# A nanobody interface on a family 25 glycosyl transferase

This site on a family 25 glycosyl transferase from Hyphomicrobiales poses a mixed chemical problem. Greasy side chains sit among acidic residues and stretches of exposed loop backbone, so a binder must cover nonpolar surface without stranding the polar groups beside it. The binder here is a 123-residue nanobody. Structures and binding changes alike come from a model's prediction of each variant's interface, not from measurement.

Target sequence: MLDAVTTANADQNARANFALAVSILTIQPEGGPRRLHAEKQLQTIGLSGTFIQGFSKNDPQIMSEYTSVKNLLFSKRDLTLGEIAVYCGHRAIWRNFLESDAKHLLVMEDDFVVLDPRKFIEALADCLDKQSDWGMVKFFDYRPKRVRRRKQLNATEIVQYKYAASGAVCYLINRQTAENFLKRKRFFRAVDEDFSWGWELGLDVWSVTPNLMADGSETLGGSLLQDDRLAKKKQRNLPRSFWANLIQAYKLTRSLTS

Starting nanobody: QVQLQESGGGLVQAGGSLRLSCAASERGVPIAEMGWFRQAPGREREFLAQILLLIGYTYYAESVKDRTTISRDNAKNTVYLEMNNLNADDTGIYFCAAQPPSVSPNGPGKMYWGQGTQVTVSS

This is the structural model for those sequences.
Amino acid sequence: MLDAVTTANADQNARANFALAVSILTIQPEGGPRRLHAEKQLQTIGLSGTFIQGFSKNDPQIMSEYTSVKNLLFSKRDLTLGEIAVYCGHRAIWRNFLESDAKHLLVMEDDFVVLDPRKFIEALADCLDKQSDWGMVKFFDYRPKRVRRRKQLNATEIVQYKYAASGAVCYLINRQTAENFLKRKRFFRAVDEDFSWGWELGLDVWSVTPNLMADGSETLGGSLLQDDRLAKKKQRNLPRSFWANLIQAYKLTRSLTS
Amino acid sequence: QVQLQESGGGLVQAGGSLRLSCAASERGVPIAEMGWFRQAPGREREFLAQILLLIGYTYYAESVKDRTTISRDNAKNTVYLEMNNLNADDTGIYFCAAQPPSVSPNGPGKMYWGQGTQVTVSS
């Protein structure tokens, strides 16, 4: 039987965290190539982190957090099971963060690549020093968008696009942002698409440009989501696509007037 | 395995200052971060300050930011906490903590702790 003092100290240590939590989303087992890749990348920036086990696309529980009804109403196509599973993974990371005492969360997907370690660490430090100036900062965007606002955080410039660019490979959030994400009981868009609907979720989304991180999926065996996405494109129909295009026009109008 | 030794605790007058040190094991596992926590009687352990050792970035709890400094001496593998304008609420056990540059397979990464040093602030 463990000593009560030893047990109490272990419990307190398990809850005590530094102010920055670092979480890496993966579905691979220990020793898998994406885990080994992520460990090597994290070493280049000298951070300590935690793997958070994501969900298999075949896990039936991923459907409990998704609503196909709203997806049909507001999107041109169904989400793939992989996209649903990835969003569930991000939600698990946000819940885990809010159960800790950490003030900020750095999220990475296990295929992240650090492009410039020194510049990334300096940007991270600048964001943390100016923590009141943002709700979310993305370090990877698939494509930059038209800039709406700029802010200088010490030596690092962050930009806010007309609507947030896609990509969930690496981003930094505060506790309020994680709470806002989890107010949505069931999602119906891909996780990075939801970043671009900031007024619905009360998000204050910024990006560092040019990217300080990259998506390494092509060098790690390719993207499983791409094949499933092509299959889902075949499921589109004209009335649904027309309705979705009207909603996209509304999104653009709302983004300009917000 | 990281071994941490705190020193510099003791009795301090209200309005005074403390300077704690934490020496990390010289046989050391690499260390990514070090920091300080405290625990007052009947309270949960409270974060105070941390330093990212690679670039020397410091981060402070908002409640103590204006009177607290964390610093390092890379030659001695030692981290210091200085806190000014002490009051009775600062009484407690002060703990040094460290994390290696590693990724935990499940849940929070292992954090290494010192045994703590008592600081008592008298009026």

Residues are numbered sequentially along each chain, not by an antibody scheme. Each round mutates the parent sequence, meaning the best design so far.

In the starting model, binder residues from the framework and all three CDRs surround target F18. CDR2 reaches the target helix carrying I121, A125 and L128, while CDR3 hydrogen bonds along the target segment from S48 to F51.

## CDR3 and the end of CDR2

Round 1 tests S102G/V103S in CDR3, which is predicted to impair binding. In the parent sequence, binder S102 makes backbone hydrogen bonds to target S48 and G49, and binder V103 rests against target I24, E39, L42 and G49 through F51. The variant cannot be placed with confidence, so its contacts are unknown. Added flexibility and lost nonpolar surface may both contribute. The parent sequence stands.

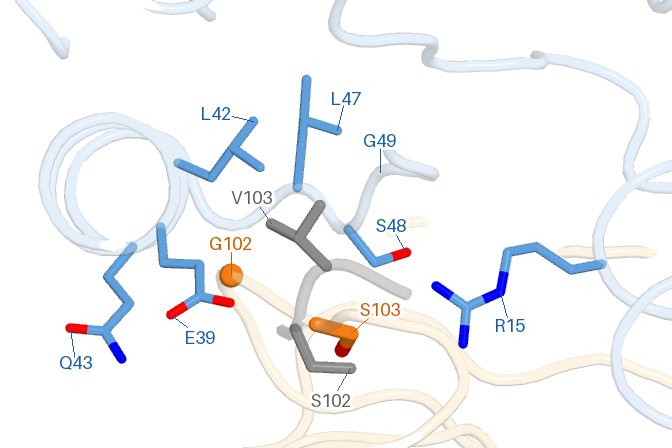
S102G/V103S near target E39, L42, S48 and G49, with old side chains in gray, new ones in orange and target residues in blue. Throughout, dashed lines are the polar contacts of just the one model drawn; some don't hold up in repeat predictions, and the text doesn't count them.

Round 2 introduces P101V/M111I, also in CDR3, and predicted affinity increases greatly. Binder P101 only grazes target Q43, G46 and L47, whereas valine settles against Q43 and G46. Isoleucine at 111 keeps the contact that methionine makes with target F18. Valine may let the loop lie closer, and a branched, less flexible side chain may suit the aromatic ring, but the two effects cannot be separated. Although binder R45 and G107 lose hydrogen bonds to target N13 and T50, both mutations are carried forward.

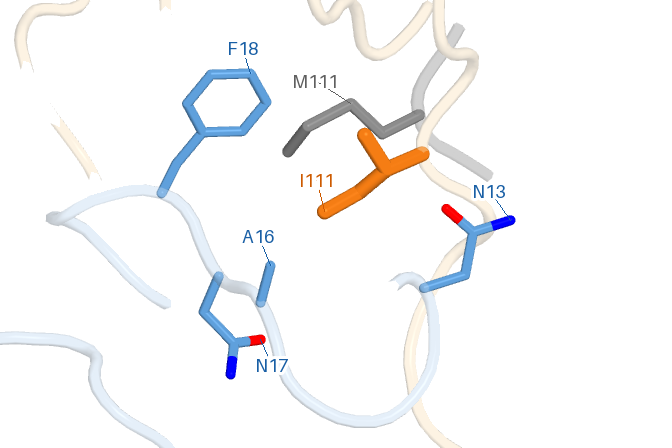
M111I with target N13, A16, N17 and F18.

In round 3, Y59Q/G109F ranks worse. Binder Y59, in CDR2, lies against target A19 and K103; glutamine instead hydrogen bonds to the backbone of target N17. In CDR3, G109 only brushes target T50, while F109 makes a backbone hydrogen bond to target R15. The whole pose shifts, bringing the framework against target A10, N13 and A14 and taking binder W113 off target A16. The new bonds apparently do not compensate for this displacement, and neither mutation is kept.

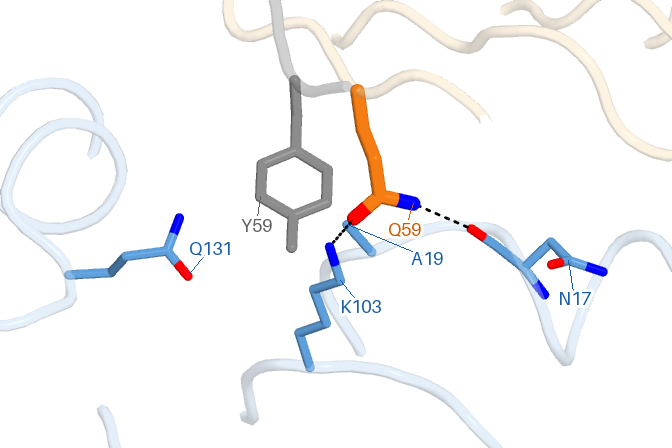
Y59Q with target N17, A19, K103 and Q131.

Round 4 pairs V103S/G107D, and predicted binding is reduced. Binder V103 gives up its broad contact around target L42 and F51, and position 107 loses its light touch on target T50 and F51. Neither replacement holds a steady contact. Binder S102 and S104 also lose their backbone pairing with target G49, suggesting that the more polar loop peels away. The pair is discarded.

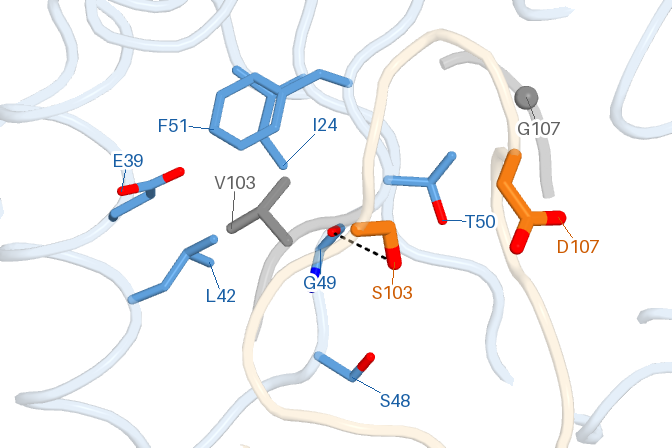
V103S/G107D with target I24, E39, L42 and S48 through F51.

Y59F/A98P, in round 5, is predicted to be severely damaging. Phenylalanine at 59 keeps target A19 and exchanges K103 for L20 and L128, a reasonable setting for a ring without a hydroxyl. Proline at 98 loses alanine's faint contact with target F18, and neighboring binder Q99 leaves target S48. Proline may distort the base of CDR3, though the missing hydroxyl could also matter. The parent sequence is retained.

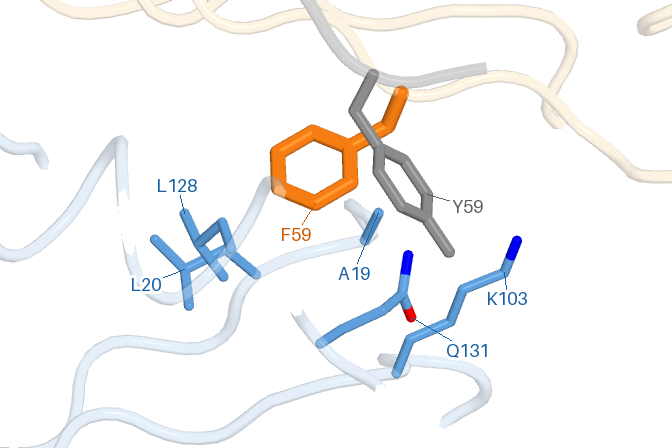
Y59F with target A19, L20, K103, L128 and Q131.

Round 6 makes the single mutation P108N, which is predicted to improve binding. The CDR3 proline scarcely reaches target T50, whereas asparagine hydrogen bonds to target N96. The backbone of binder S104 gains a bond to target T50, binder G107 pairs with the backbone of target F51, and framework Q39 bonds to target N13. Replacing the rigid ring with a polar side chain probably helps the loop align with this segment. N108 joins the parent sequence.

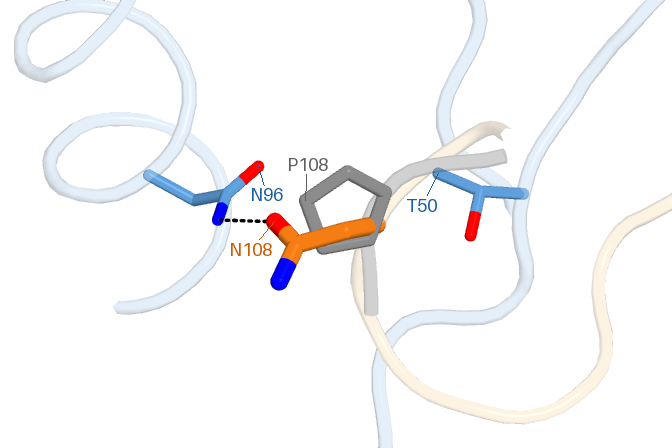
P108N with target T50 and N96.

With G28T/K110R in round 7, predicted binding is essentially unchanged. Neither position 28 in CDR1 nor position 110 in CDR3 touches the target consistently, before or after, and arginine preserves lysine's charge. The mutations are not adopted.

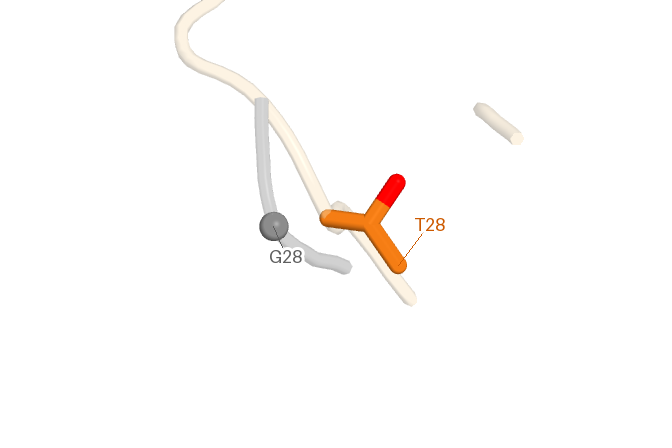
G28T, with no target residue close enough to be drawn.

## The surface around target F18

Round 8 tests Q50F in CDR2, and predicted affinity decreases sharply. Binder Q50 both lies against target F18 and hydrogen bonds to the backbone of target A19. Phenylalanine touches both residues but cannot make that bond, and framework Q39 and R45 lose their contacts with target N13. The position appears to need a polar partner for the target backbone, even beside an aromatic ring. Glutamine stays.

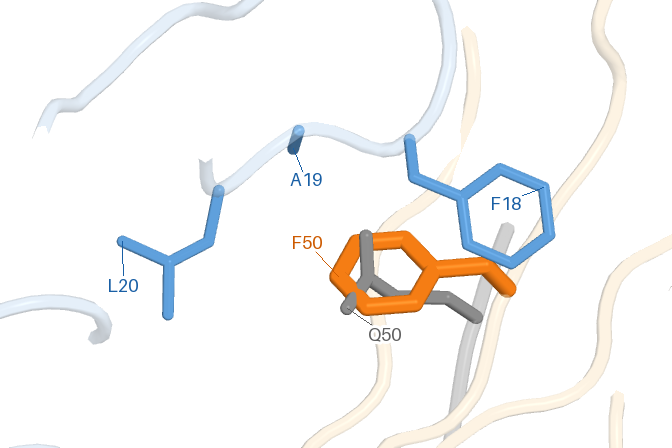
Q50F with target F18, A19 and L20.

In round 9, A97I at the base of CDR3 ranks far worse. Both alanine and isoleucine contact target F18, but the larger residue shifts the pose. Framework F37 loses F18 and picks up target A14, and binder Q39 loses its bond to target N13. The likely explanation is crowding: alanine leaves room for the target ring, while isoleucine pushes the framework out of position. Alanine is retained.

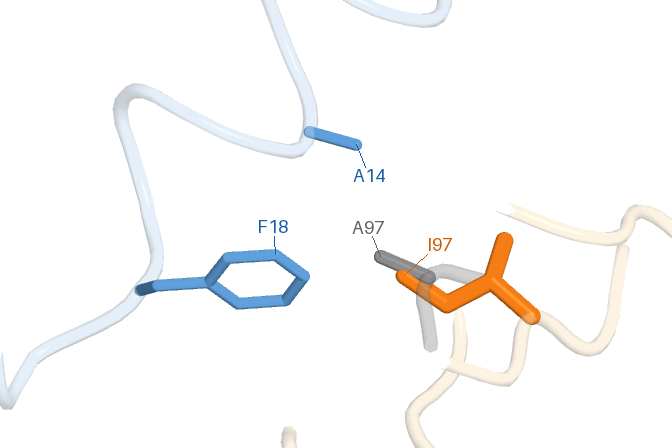
A97I with target A14 and F18.

## CDR2 and the CDR3 flanks

Round 10 combines T58P/V103S and is predicted to impair binding strongly. Position 58 in CDR2 has no stable target contact as either residue. Serine at 103 hydrogen bonds to target E39 and still touches F51, but loses valine's contacts with I24, L42, G49 and T50. CDR2 gains contacts along the target helix, while the framework loses some at target N13 and N17. Proline may strain the CDR2 backbone, but its share is not isolated. Both mutations are dropped.

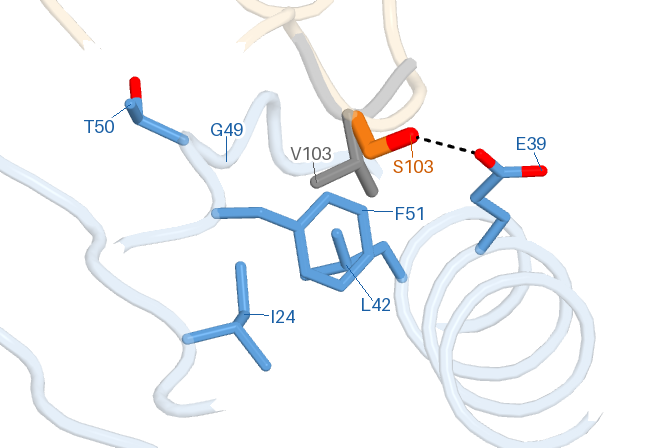
V103S with target I24, E39, L42, G49, T50 and F51.

A98V/P100I, in round 11, is predicted to be tolerated, with no clear gain. Valine at 98 skims target F18 just as alanine does. Isoleucine at 100 preserves proline's hydrogen bond to target S48, which uses the binder backbone and so needs no particular side chain. The parent sequence remains in place.

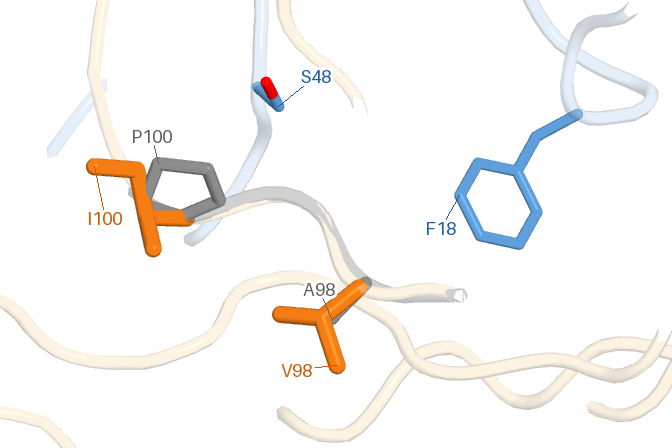
A98V/P100I with target F18 and S48.

Round 12 makes L52I in CDR2, and predicted binding is reduced. Leucine is only marginally in contact with target L47, and isoleucine similarly so with L20 and L47. Farther away, binder F37 leaves target N17 and binder Q39 loses its bond to target N13. The local contacts do not explain the decrease. Leucine is kept.

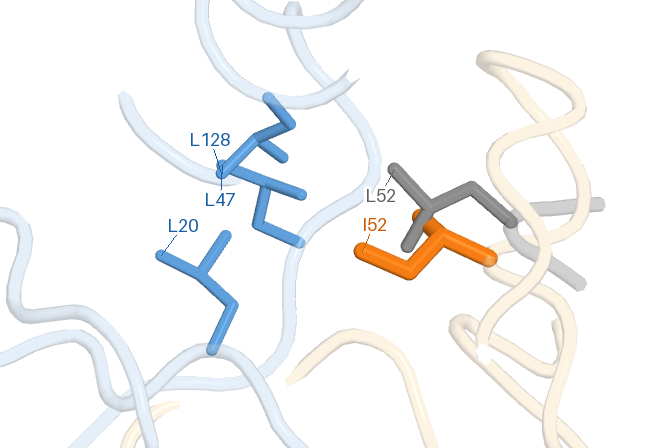
L52I with target L20, L47 and L128.

## CDR1 and the CDR3 loop

Round 13 introduces E33T/V103G, which is predicted to be advantageous. Threonine at 33 in CDR1 keeps the contact with target F18 while removing a charge beside its ring. Glycine at 103 surrenders valine's broad contact and only grazes target E39 and Q43. Binder S102 and S104 lose their backbone pairing with target G49, but binder Q50 gains a bond to the backbone of target L20, L54 reaches target G46, and R45 meets target A16.

Valine is therefore dispensable in this combination, although every variant with serine here ranks worse. Glycine may permit a loop shape that serine does not, or the gain may come from T33. Both mutations enter the parent sequence.

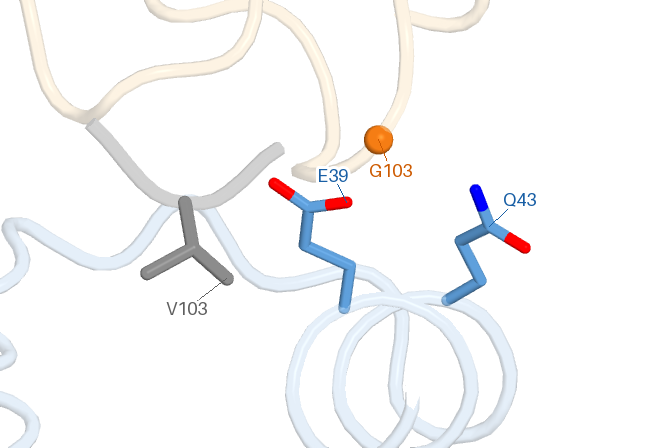
V103G with target E39 and Q43, the old binder laid onto the new pose.

In round 14, A32Q/N108H causes a large decrease in predicted affinity. Binder A32, in CDR1, sits against target L47 and S48; glutamine adds G46 and a hydrogen bond to the S48 backbone. Binder N108 by now only brushes target G49 and T50, whereas histidine bonds to target E39 and lies against F51. However, binder Q50 loses its bond to target L20, and L54 leaves target I45 and G46. The larger side chains may gain local contacts at the expense of CDR2's fit. Neither is kept.

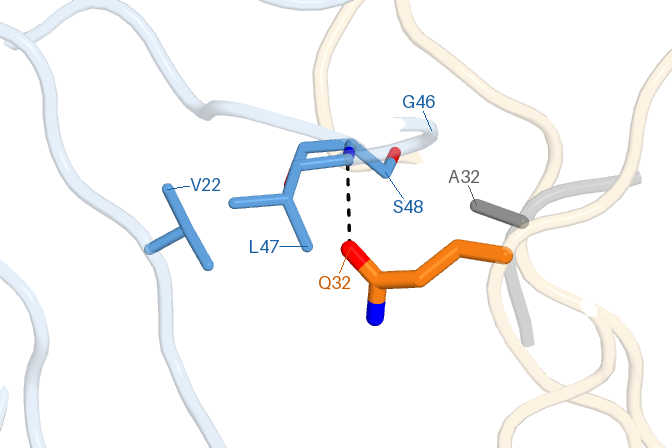
A32Q with target V22, G46, L47 and S48.

Round 15 tests G109D/I111L in CDR3, and the variant ranks worse. In the rearranged loop of the parent sequence, binder G109 makes backbone hydrogen bonds to target S48 and G49. Aspartate loses these and rests on target T50 instead. Leucine at 111 touches target N17 and F18 as isoleucine does, while binder Q50 again loses its bond to target L20. A side chain at 109 plausibly obstructs the close backbone approach, though leucine may contribute. The parent sequence stands.

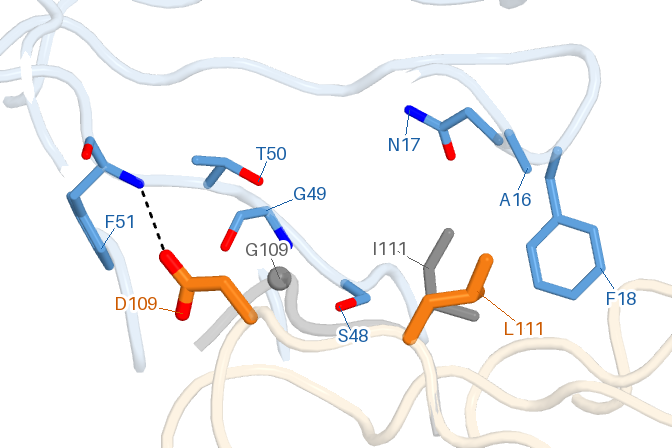
G109D/I111L with target A16 through F18 and S48 through F51.

For A32V/S104F in round 16, predicted binding is about the same. Valine at 32 keeps target L47 and S48 and adds G46. Position 104 remains peripheral, with serine skimming target Q43 and phenylalanine target E30. Binder S102 gains a bond to target S48 but loses its contacts with L42 and Q43, so gains and losses may cancel. The pair is not adopted.

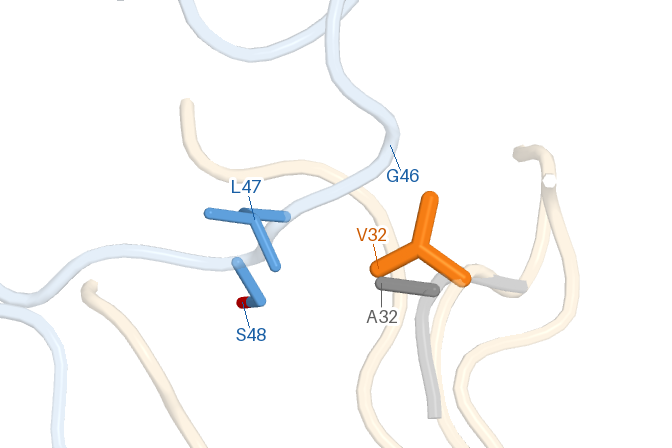
A32V with target G46, L47 and S48.

## What the target wants from a binder

The best design is the variant from round 13, carrying E33T/P101V/V103G/P108N/M111I. It ranks far better than the starting nanobody, and its interface is predicted with confidence.

Final nanobody: QVQLQESGGGLVQAGGSLRLSCAASERGVPIATMGWFRQAPGREREFLAQILLLIGYTYYAESVKDRTTISRDNAKNTVYLEMNNLNADDTGIYFCAAQPVSGSPNGNGKIYWGQGTQVTVSS

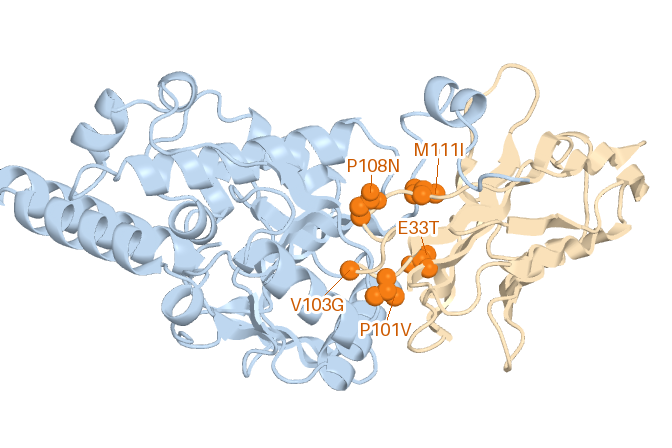
The final complex, with the target in pale blue, the binder in pale orange and side chains that differ from the start as orange spheres.

The predictions favor a close-fitting, uncharged enclosure for target F18, built from binder T33, F37, F47, Q50, A97, Q99 and I111. The clearest requirements are a small residue at 97 and a side chain at 50 that can hydrogen bond to the backbone of target A19 and L20. Added nonpolar bulk is strongly disfavored at both.

Along target Q43 through G49, the predictions favor a CDR3 that can bring its backbone close. Binder P100, S102 and G109 supply the hydrogen bonds, with nonpolar V101 against target Q43 and G46. Asparagine is preferred to proline at 108, although its bond to target N96 does not persist in the final model. T33, V101, G103 and I111 are supported only as members of pairs.

On the helical side, binder I55 covers target I121 and E122, while Y57 and Y59 lay aromatic rings against target L128 and hydrogen bond to the D129 backbone and to H104 and Q131, respectively. Positions 55 and 57 are untested, and both variants that replace Y59 rank worse.

The predictions argue against isoleucine at 52 and, less directly because the mutations come in pairs, against proline at 58 or 98, serine at 103 and replacing glycine at 109. They favor preserving the overall fit over adding a local hydrogen bond that displaces the rest of the nanobody.